Biochemist: What surface does this nanobody cover? Its target is the N-terminal MTTase domain of Akkermansia muciniphila RimO, the ribosomal protein uS12 methylthiotransferase.

Target: LTVGLISLGCPKNLVDSEIMIGHLQKAGMTMTPEPELADVMVVNTCAFIDQAKQEAIDAILDIVRARENGAYPENQKLIVAGCLSQRFRKELPALLPEVDAFIGPDQITKLPEIITQVMD

Starting nanobody: QWQLVESGGGLVQAGGSLRLSCTASGFTVSNYDNGWYRQTAGNEREWVAFIYKGGITLYADSVKGRFTISRDNAKNTVYLQMNSLKPEDTAVYYCATMDYHHRRRISWGQGTPVTVSS

Structural biologist: It covers a strand around target Ile6, a helix bearing Ile21, and the loop from Met31 to Glu34. Numbering is sequential along each chain, without an antibody scheme. Every structure and outcome here is a prediction, with no measurements behind it.

Biochemist: Binder Leu58 contacts target Met31 and Thr32, and binder His101 contacts target Leu8. Is L58F with H101R affinity-enhancing, affinity-reducing or neutral?

Structural biologist: Strongly affinity-reducing, by prediction. The mutant has no reliable pose, and neither mutation can be blamed individually. The start remains the incumbent, our best design so far.

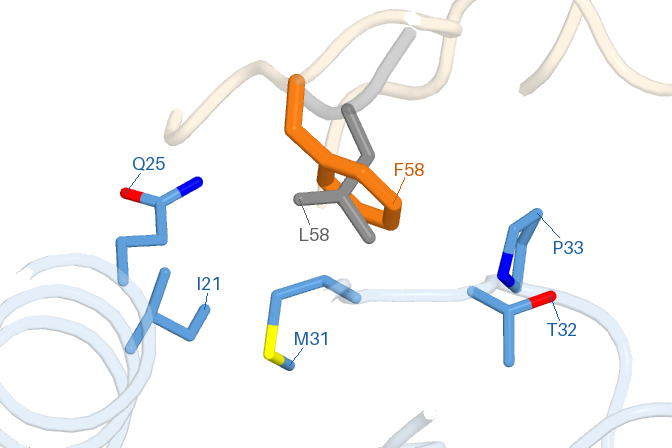
L58F near target Met31 and Thr32, with the old side chain gray, the new one orange and target residues blue. Only one of the repeated predictions is pictured each time, with dashes for its possible hydrogen bonds; the description keeps to bonds found in a majority of the models.

Biochemist: Does L58H alone, at that same loop contact, make a better binder?

Structural biologist: No, a far poorer one is predicted, with no dependable placement. Polar histidine probably cannot reproduce leucine's hydrophobic fit.

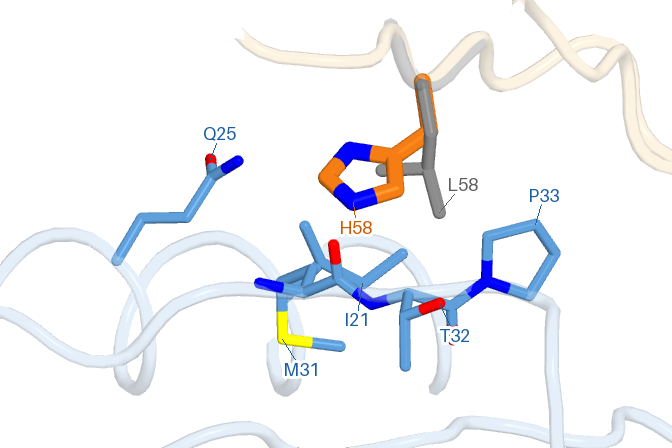
L58H laid onto the earlier design's pose, near target Met31 and Thr32.

Biochemist: Binder Ile56 lies against target Ser17, Glu18 and Ile21. Where does I56K stand?

Structural biologist: Far behind the incumbent in predicted binding, with its pose unresolved. Lysine might pair with the glutamate, but losing branched hydrophobic packing apparently matters more.

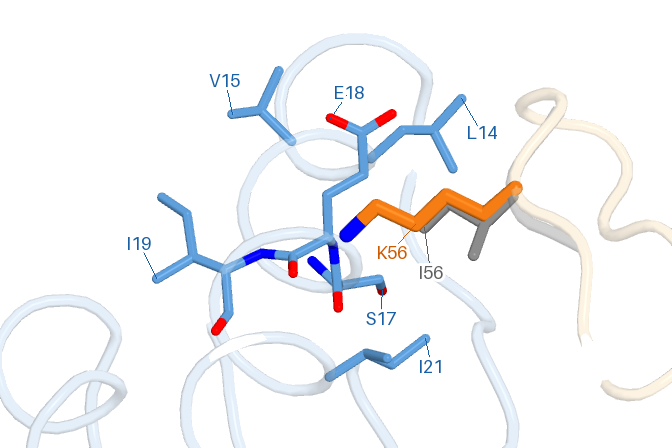
I56K superimposed on the earlier pose, near target Ser17, Glu18 and Ile21.

Biochemist: Binder Tyr52 touches target Leu5 and Ile21 and hydrogen-bonds to the Leu5 backbone, while binder Tyr100 touches target Ile6. With Y52V and Y100F, is binding increased, decreased or unchanged?

Structural biologist: Greatly decreased in the prediction, and no convincing complex emerges. One position loses its ring and both lose hydroxyls, so this mutant cannot separate the causes.

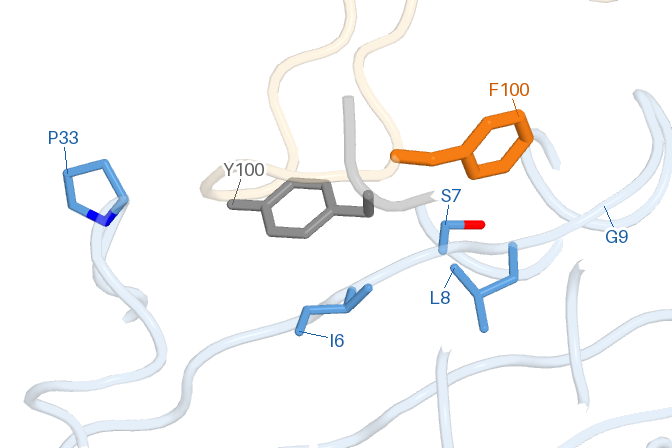
Y100F from the double mutant, near target Ile6 and Leu8.

Biochemist: Binder Arg103 only grazes target Asp62. How would you classify R103D?

Structural biologist: As affinity-reducing in the model. The new aspartate makes no lasting contact, plausibly because the two negative charges repel.

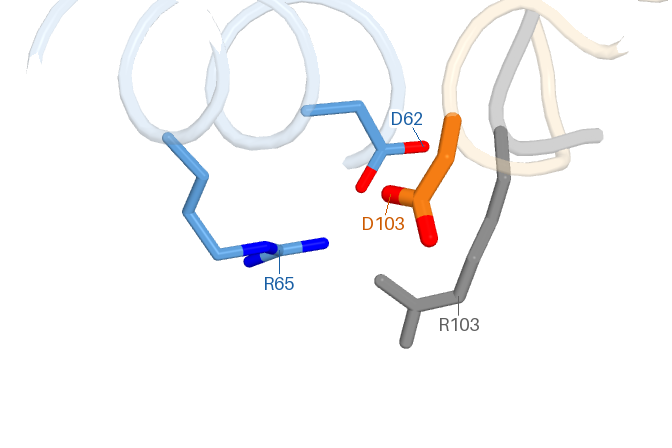
R103D near target Asp62 and Arg65.

Biochemist: Binder Gly54 scarcely reaches target Leu14. Is G54M a better binder?

Structural biologist: Yes, it is predicted to be better, and becomes the incumbent. Methionine settles against target Leu14, Ser17, Glu18 and Ile21, while binder Lys53 gains packing against target Ser7. The flexible side chain probably covers helix surface that glycine leaves bare.

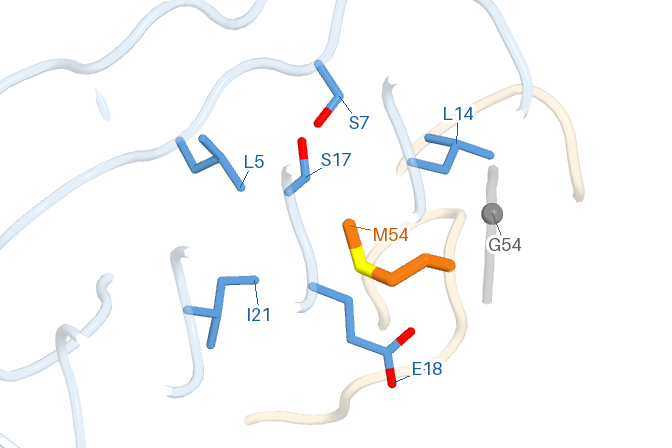
G54M near target Leu14, Ser17, Glu18 and Ile21.

Biochemist: Binder Phe50 rests on target Pro33. Where does F50Y stand against the new incumbent?

Structural biologist: Behind it in computed binding. Tyrosine still meets the proline, but binder Lys53 loses its packing and hydrogen bond with target Ser7. Accommodating the hydroxyl may shift CDR2.

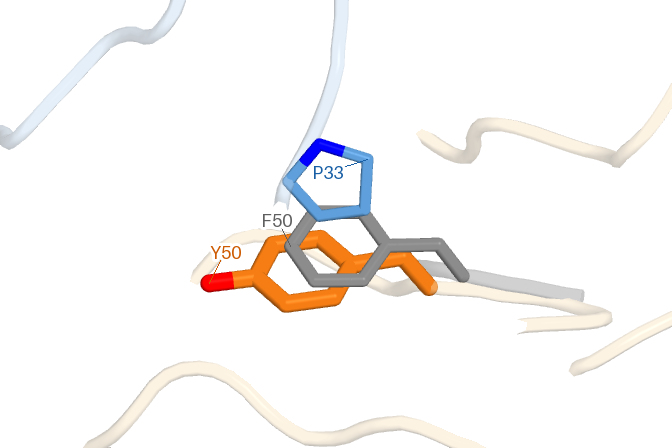
F50Y beside target Pro33.

Biochemist: Binder Arg104 forms a salt bridge with target Glu36, and packs and hydrogen-bonds with target Tyr72. What does R104V do to binding?

Structural biologist: It is predicted to be essentially unchanged, so arginine stays. Valine merely brushes Tyr72, suggesting those polar contacts bring little net benefit in this design.

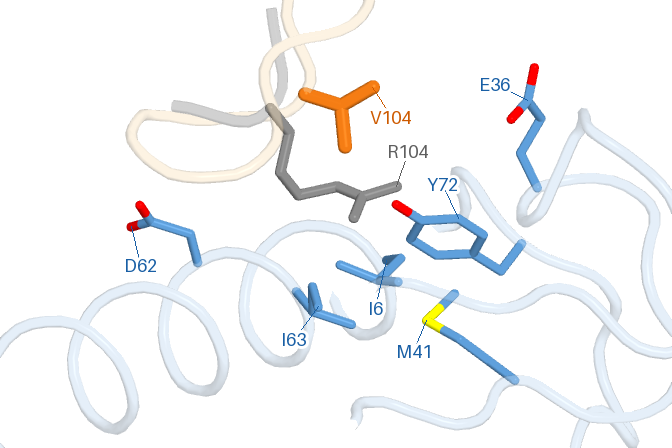
R104V near target Glu36 and Tyr72.

Biochemist: How would you classify H101W, where the histidine touches target Leu8?

Structural biologist: Predicted affinity-reducing. Tryptophan keeps that contact and adds target Gly9 and Glu55, so the contacts alone do not explain the decline.

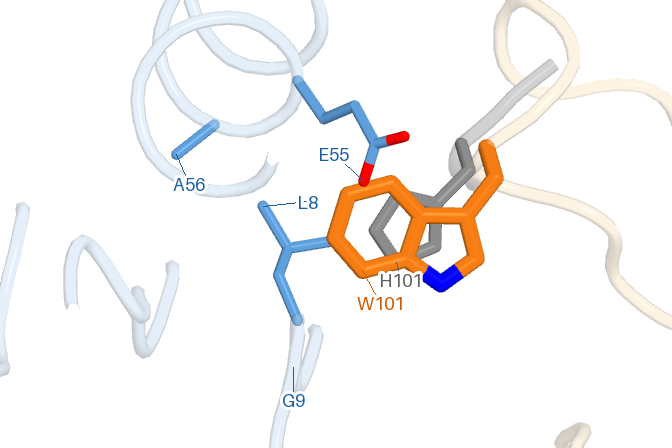
H101W near target Leu8, Gly9 and Glu55.

Biochemist: Does F50L, replacing the ring on target Pro33, give a better binder?

Structural biologist: No, a much poorer one is expected, and its placement is uncertain. Aromatic faces pack well against proline, which may explain why tyrosine costs less here than leucine.

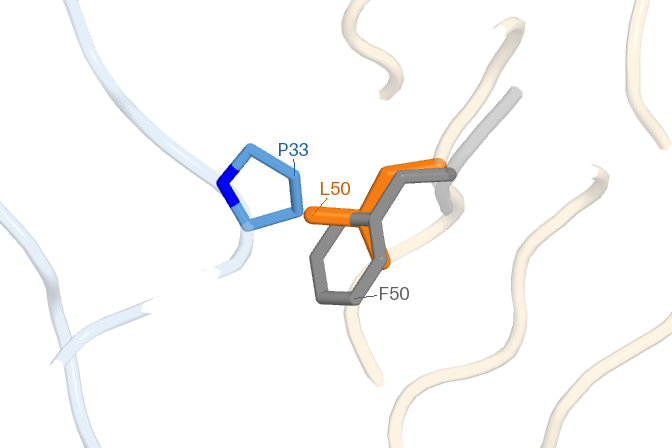
F50L beside target Pro33.

Biochemist: Binder Tyr52 now contacts target Leu5 and Ile21, and binder Tyr100 contacts target Ile6 and Pro35. Where does Y52H with Y100F stand?

Structural biologist: Far behind in modelled binding, without a trustworthy pose. The smaller, more polar histidine may suit that hydrophobic patch poorly, though the two mutations are confounded.

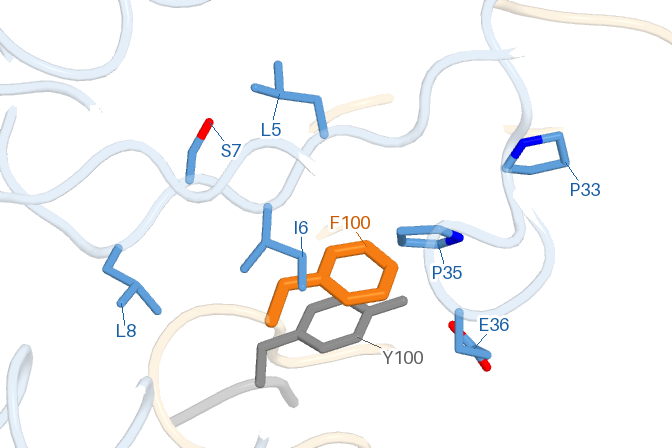
Y100F from the double mutant laid onto the earlier pose, near target Ile6 and Pro35.

Biochemist: With Y100F alone, against target Ile6 and Pro35, does binding change?

Structural biologist: It is about unchanged by prediction, and the incumbent keeps tyrosine. Phenylalanine preserves both contacts, so the hydroxyl seems dispensable. That points to binder position 52 as the likely problem in both double mutants containing Y100F.

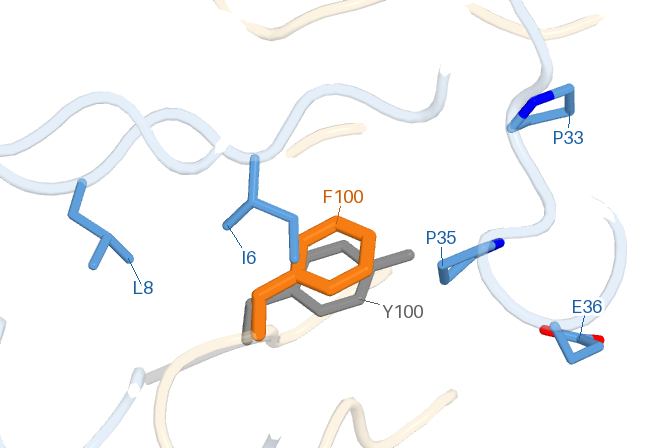
Y100F near target Ile6 and Pro35.

Biochemist: How would you classify L58Y, replacing the leucine against target Met31 and Thr32?

Structural biologist: Strongly affinity-reducing in the model, with no settled binding mode. Every mutant with a ring here fares badly, suggesting that this loop needs a compact aliphatic partner.

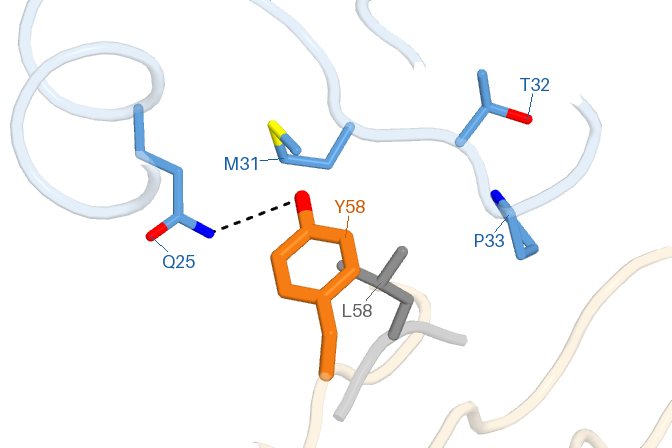
L58Y near target Gln25, Met31 and Thr32.

Biochemist: Is R103N, replacing the arginine that skims target Asp62, a better binder?

Structural biologist: Yes, by prediction, and it joins G54M in the incumbent. Asparagine also hardly touches Asp62, but binder Trp47 gains a hydrogen bond to target Glu34. A neutral amide would avoid aspartate's repulsion, while its advantage over arginine may be indirect.

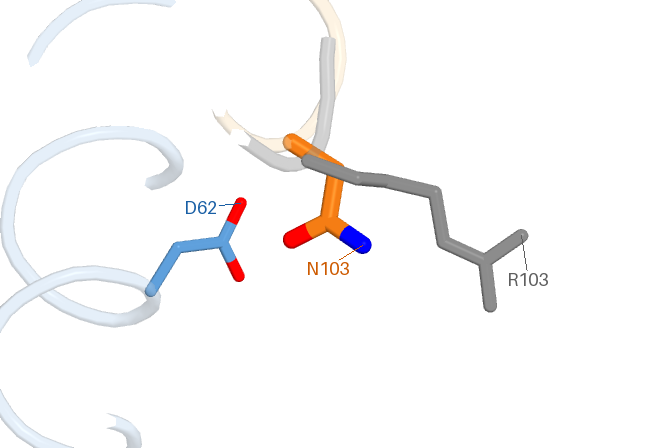
R103N beside target Asp62.

Biochemist: In this incumbent, binder Tyr52 leans on target Ile21. Where does Y52F stand?

Structural biologist: Far behind in predicted binding, with no credible pose. Only the hydroxyl is removed, so it seems important. Its bond to the target Leu5 backbone could be why, although that bond appears in the start and not in this incumbent.

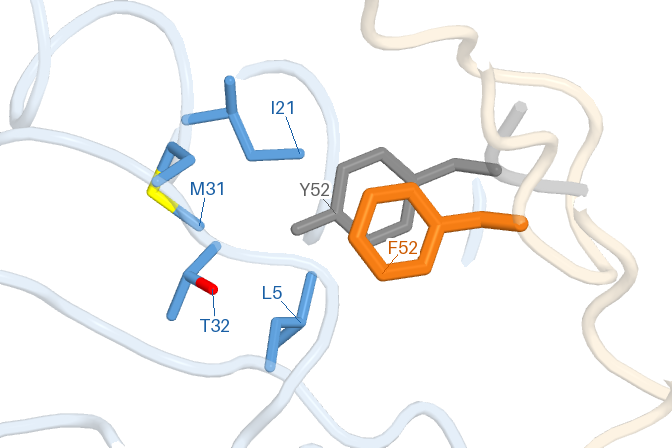
Y52F near target Leu5 and Ile21.

Biochemist: Binder Lys53 hydrogen-bonds to the target Ser7 backbone and lies against target Leu14. What is the effect of K53N?

Structural biologist: Computed binding is roughly unchanged, so lysine stays. Asparagine only grazes both residues, and the bond from binder Trp47 to target Glu34 disappears. Neither hydrogen bond therefore looks essential.

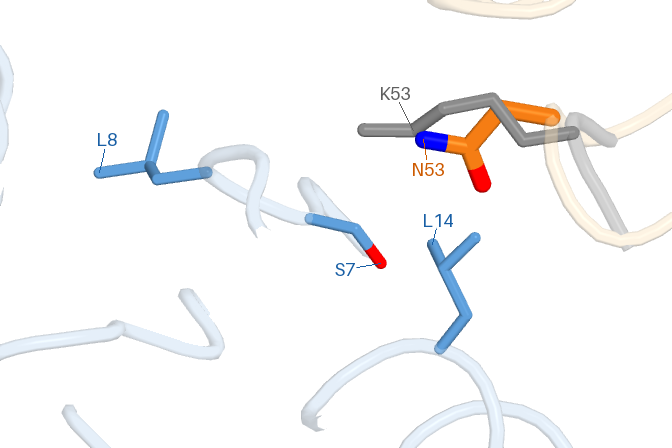
K53N near target Ser7 and Leu14.

Biochemist: Binder Met98 and Asp99 have no persistent target contacts. How would you classify M98I with D99S?

Structural biologist: Predicted affinity-enhancing, and both enter the incumbent. Neither new residue holds the target, but binder His102 now packs against target Glu55 and Asp58 and hydrogen-bonds to the latter. Binder His101 leaves target Leu8, and binder Arg104 loses its bond to target Tyr72. The pair may reshape CDR3 or ease repulsion from this acidic helix; neither earns separate credit.

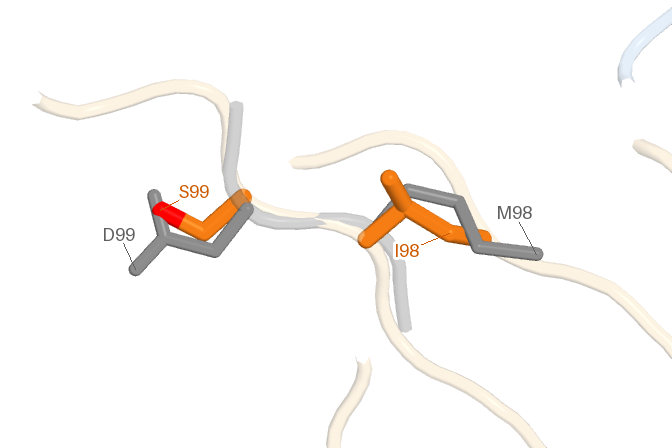
M98I and D99S, with no target residue close enough to draw.

Biochemist: Binder Arg104 now touches target Pro35, hydrogen-bonds to the target Pro33 backbone, and bonds through its own backbone to target Asp62. Is R104I a better binder?

Structural biologist: No, it is predicted to be far poorer. Isoleucine keeps the backbone bond and packs against Asp62, and binder Tyr100 gains target Leu8. However, binder His102 loses its packing against target Glu55 and Asp58 and its backbone bond with target Ala59. Since valine is tolerated in an earlier incumbent, arginine may matter chiefly in this rearranged CDR3.

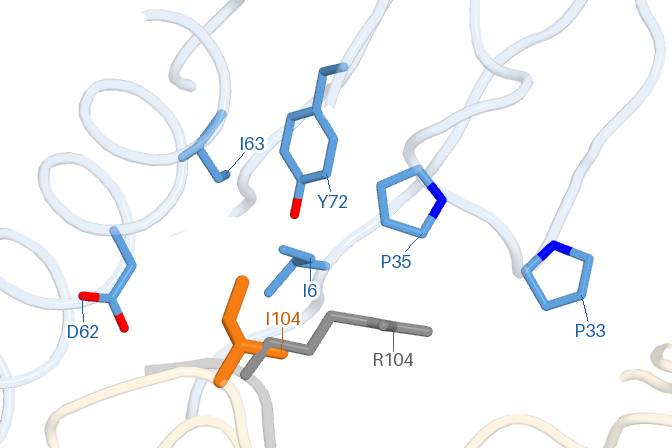
R104I near target Pro33, Pro35 and Asp62.

Biochemist: Where does K53A stand, replacing the lysine against target Ser7 and Leu14?

Structural biologist: Far behind in expected binding. Alanine makes no stable contact. Binder Tyr52 regains its bond to target Leu5, but binder Met54 loses target Ile21, and binder His102 loses packing against target Glu55 and Asp58. Given that asparagine is tolerated earlier, a longer or polar side chain may help seat the loops.

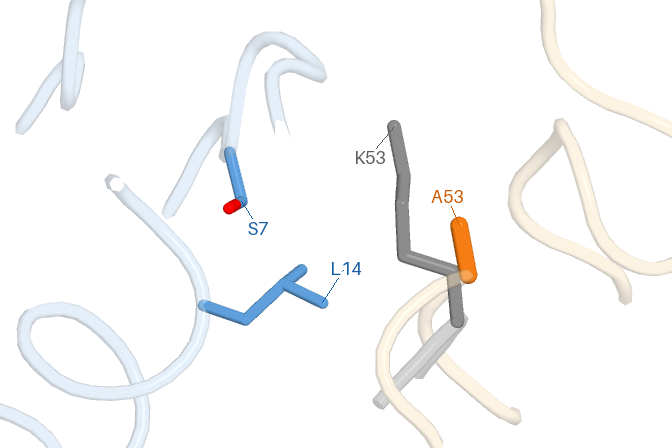
K53A near target Ser7 and Leu14.

Biochemist: Which design is best overall?

Structural biologist: The one carrying G54M, M98I, D99S and R103N. It is predicted to bind far better than the start, with a confidently modelled interface.

Its sequence: QWQLVESGGGLVQAGGSLRLSCTASGFTVSNYDNGWYRQTAGNEREWVAFIYKMGITLYADSVKGRFTISRDNAKNTVYLQMNSLKPEDTAVYYCATISYHHNRRISWGQGTPVTVSS

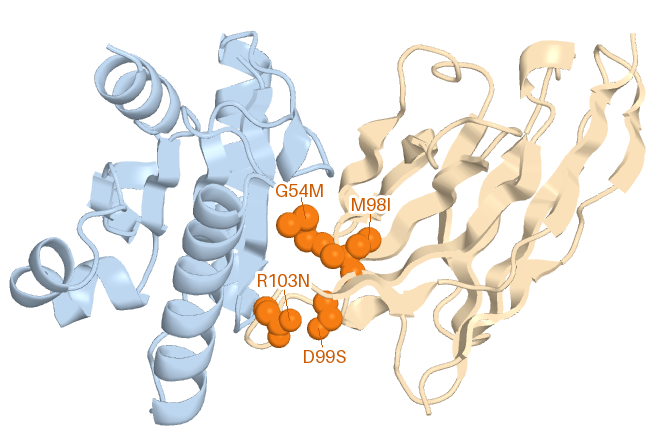
The final complex, with the target pale blue, the binder pale orange and side chains differing from the start as orange spheres.

Biochemist: What does this target want from a binder?

Structural biologist: The predictions favor a closely fitted, largely hydrophobic CDR2. That means binder Phe50 on target Pro33, binder Tyr52 with its hydroxyl beside target Leu5, binder Met54 and Ile56 along the target's Ile21 helix, and binder Leu58 against target Met31 and Thr32. Binder position 53 accepts lysine or asparagine. Framework Trp47 also covers the target loop, though no mutant tests it.

In CDR3, they favor tyrosine or phenylalanine at 100, neutral Asn103, and the Ile98 and Ser99 pair, with His102 against the target's acidic helix and Arg104 retained. They disfavor rings at binder position 58, lysine at 56, alanine at 53, tryptophan at 101, aspartate at 103, isoleucine at 104, and every tested replacement of Phe50 or Tyr52.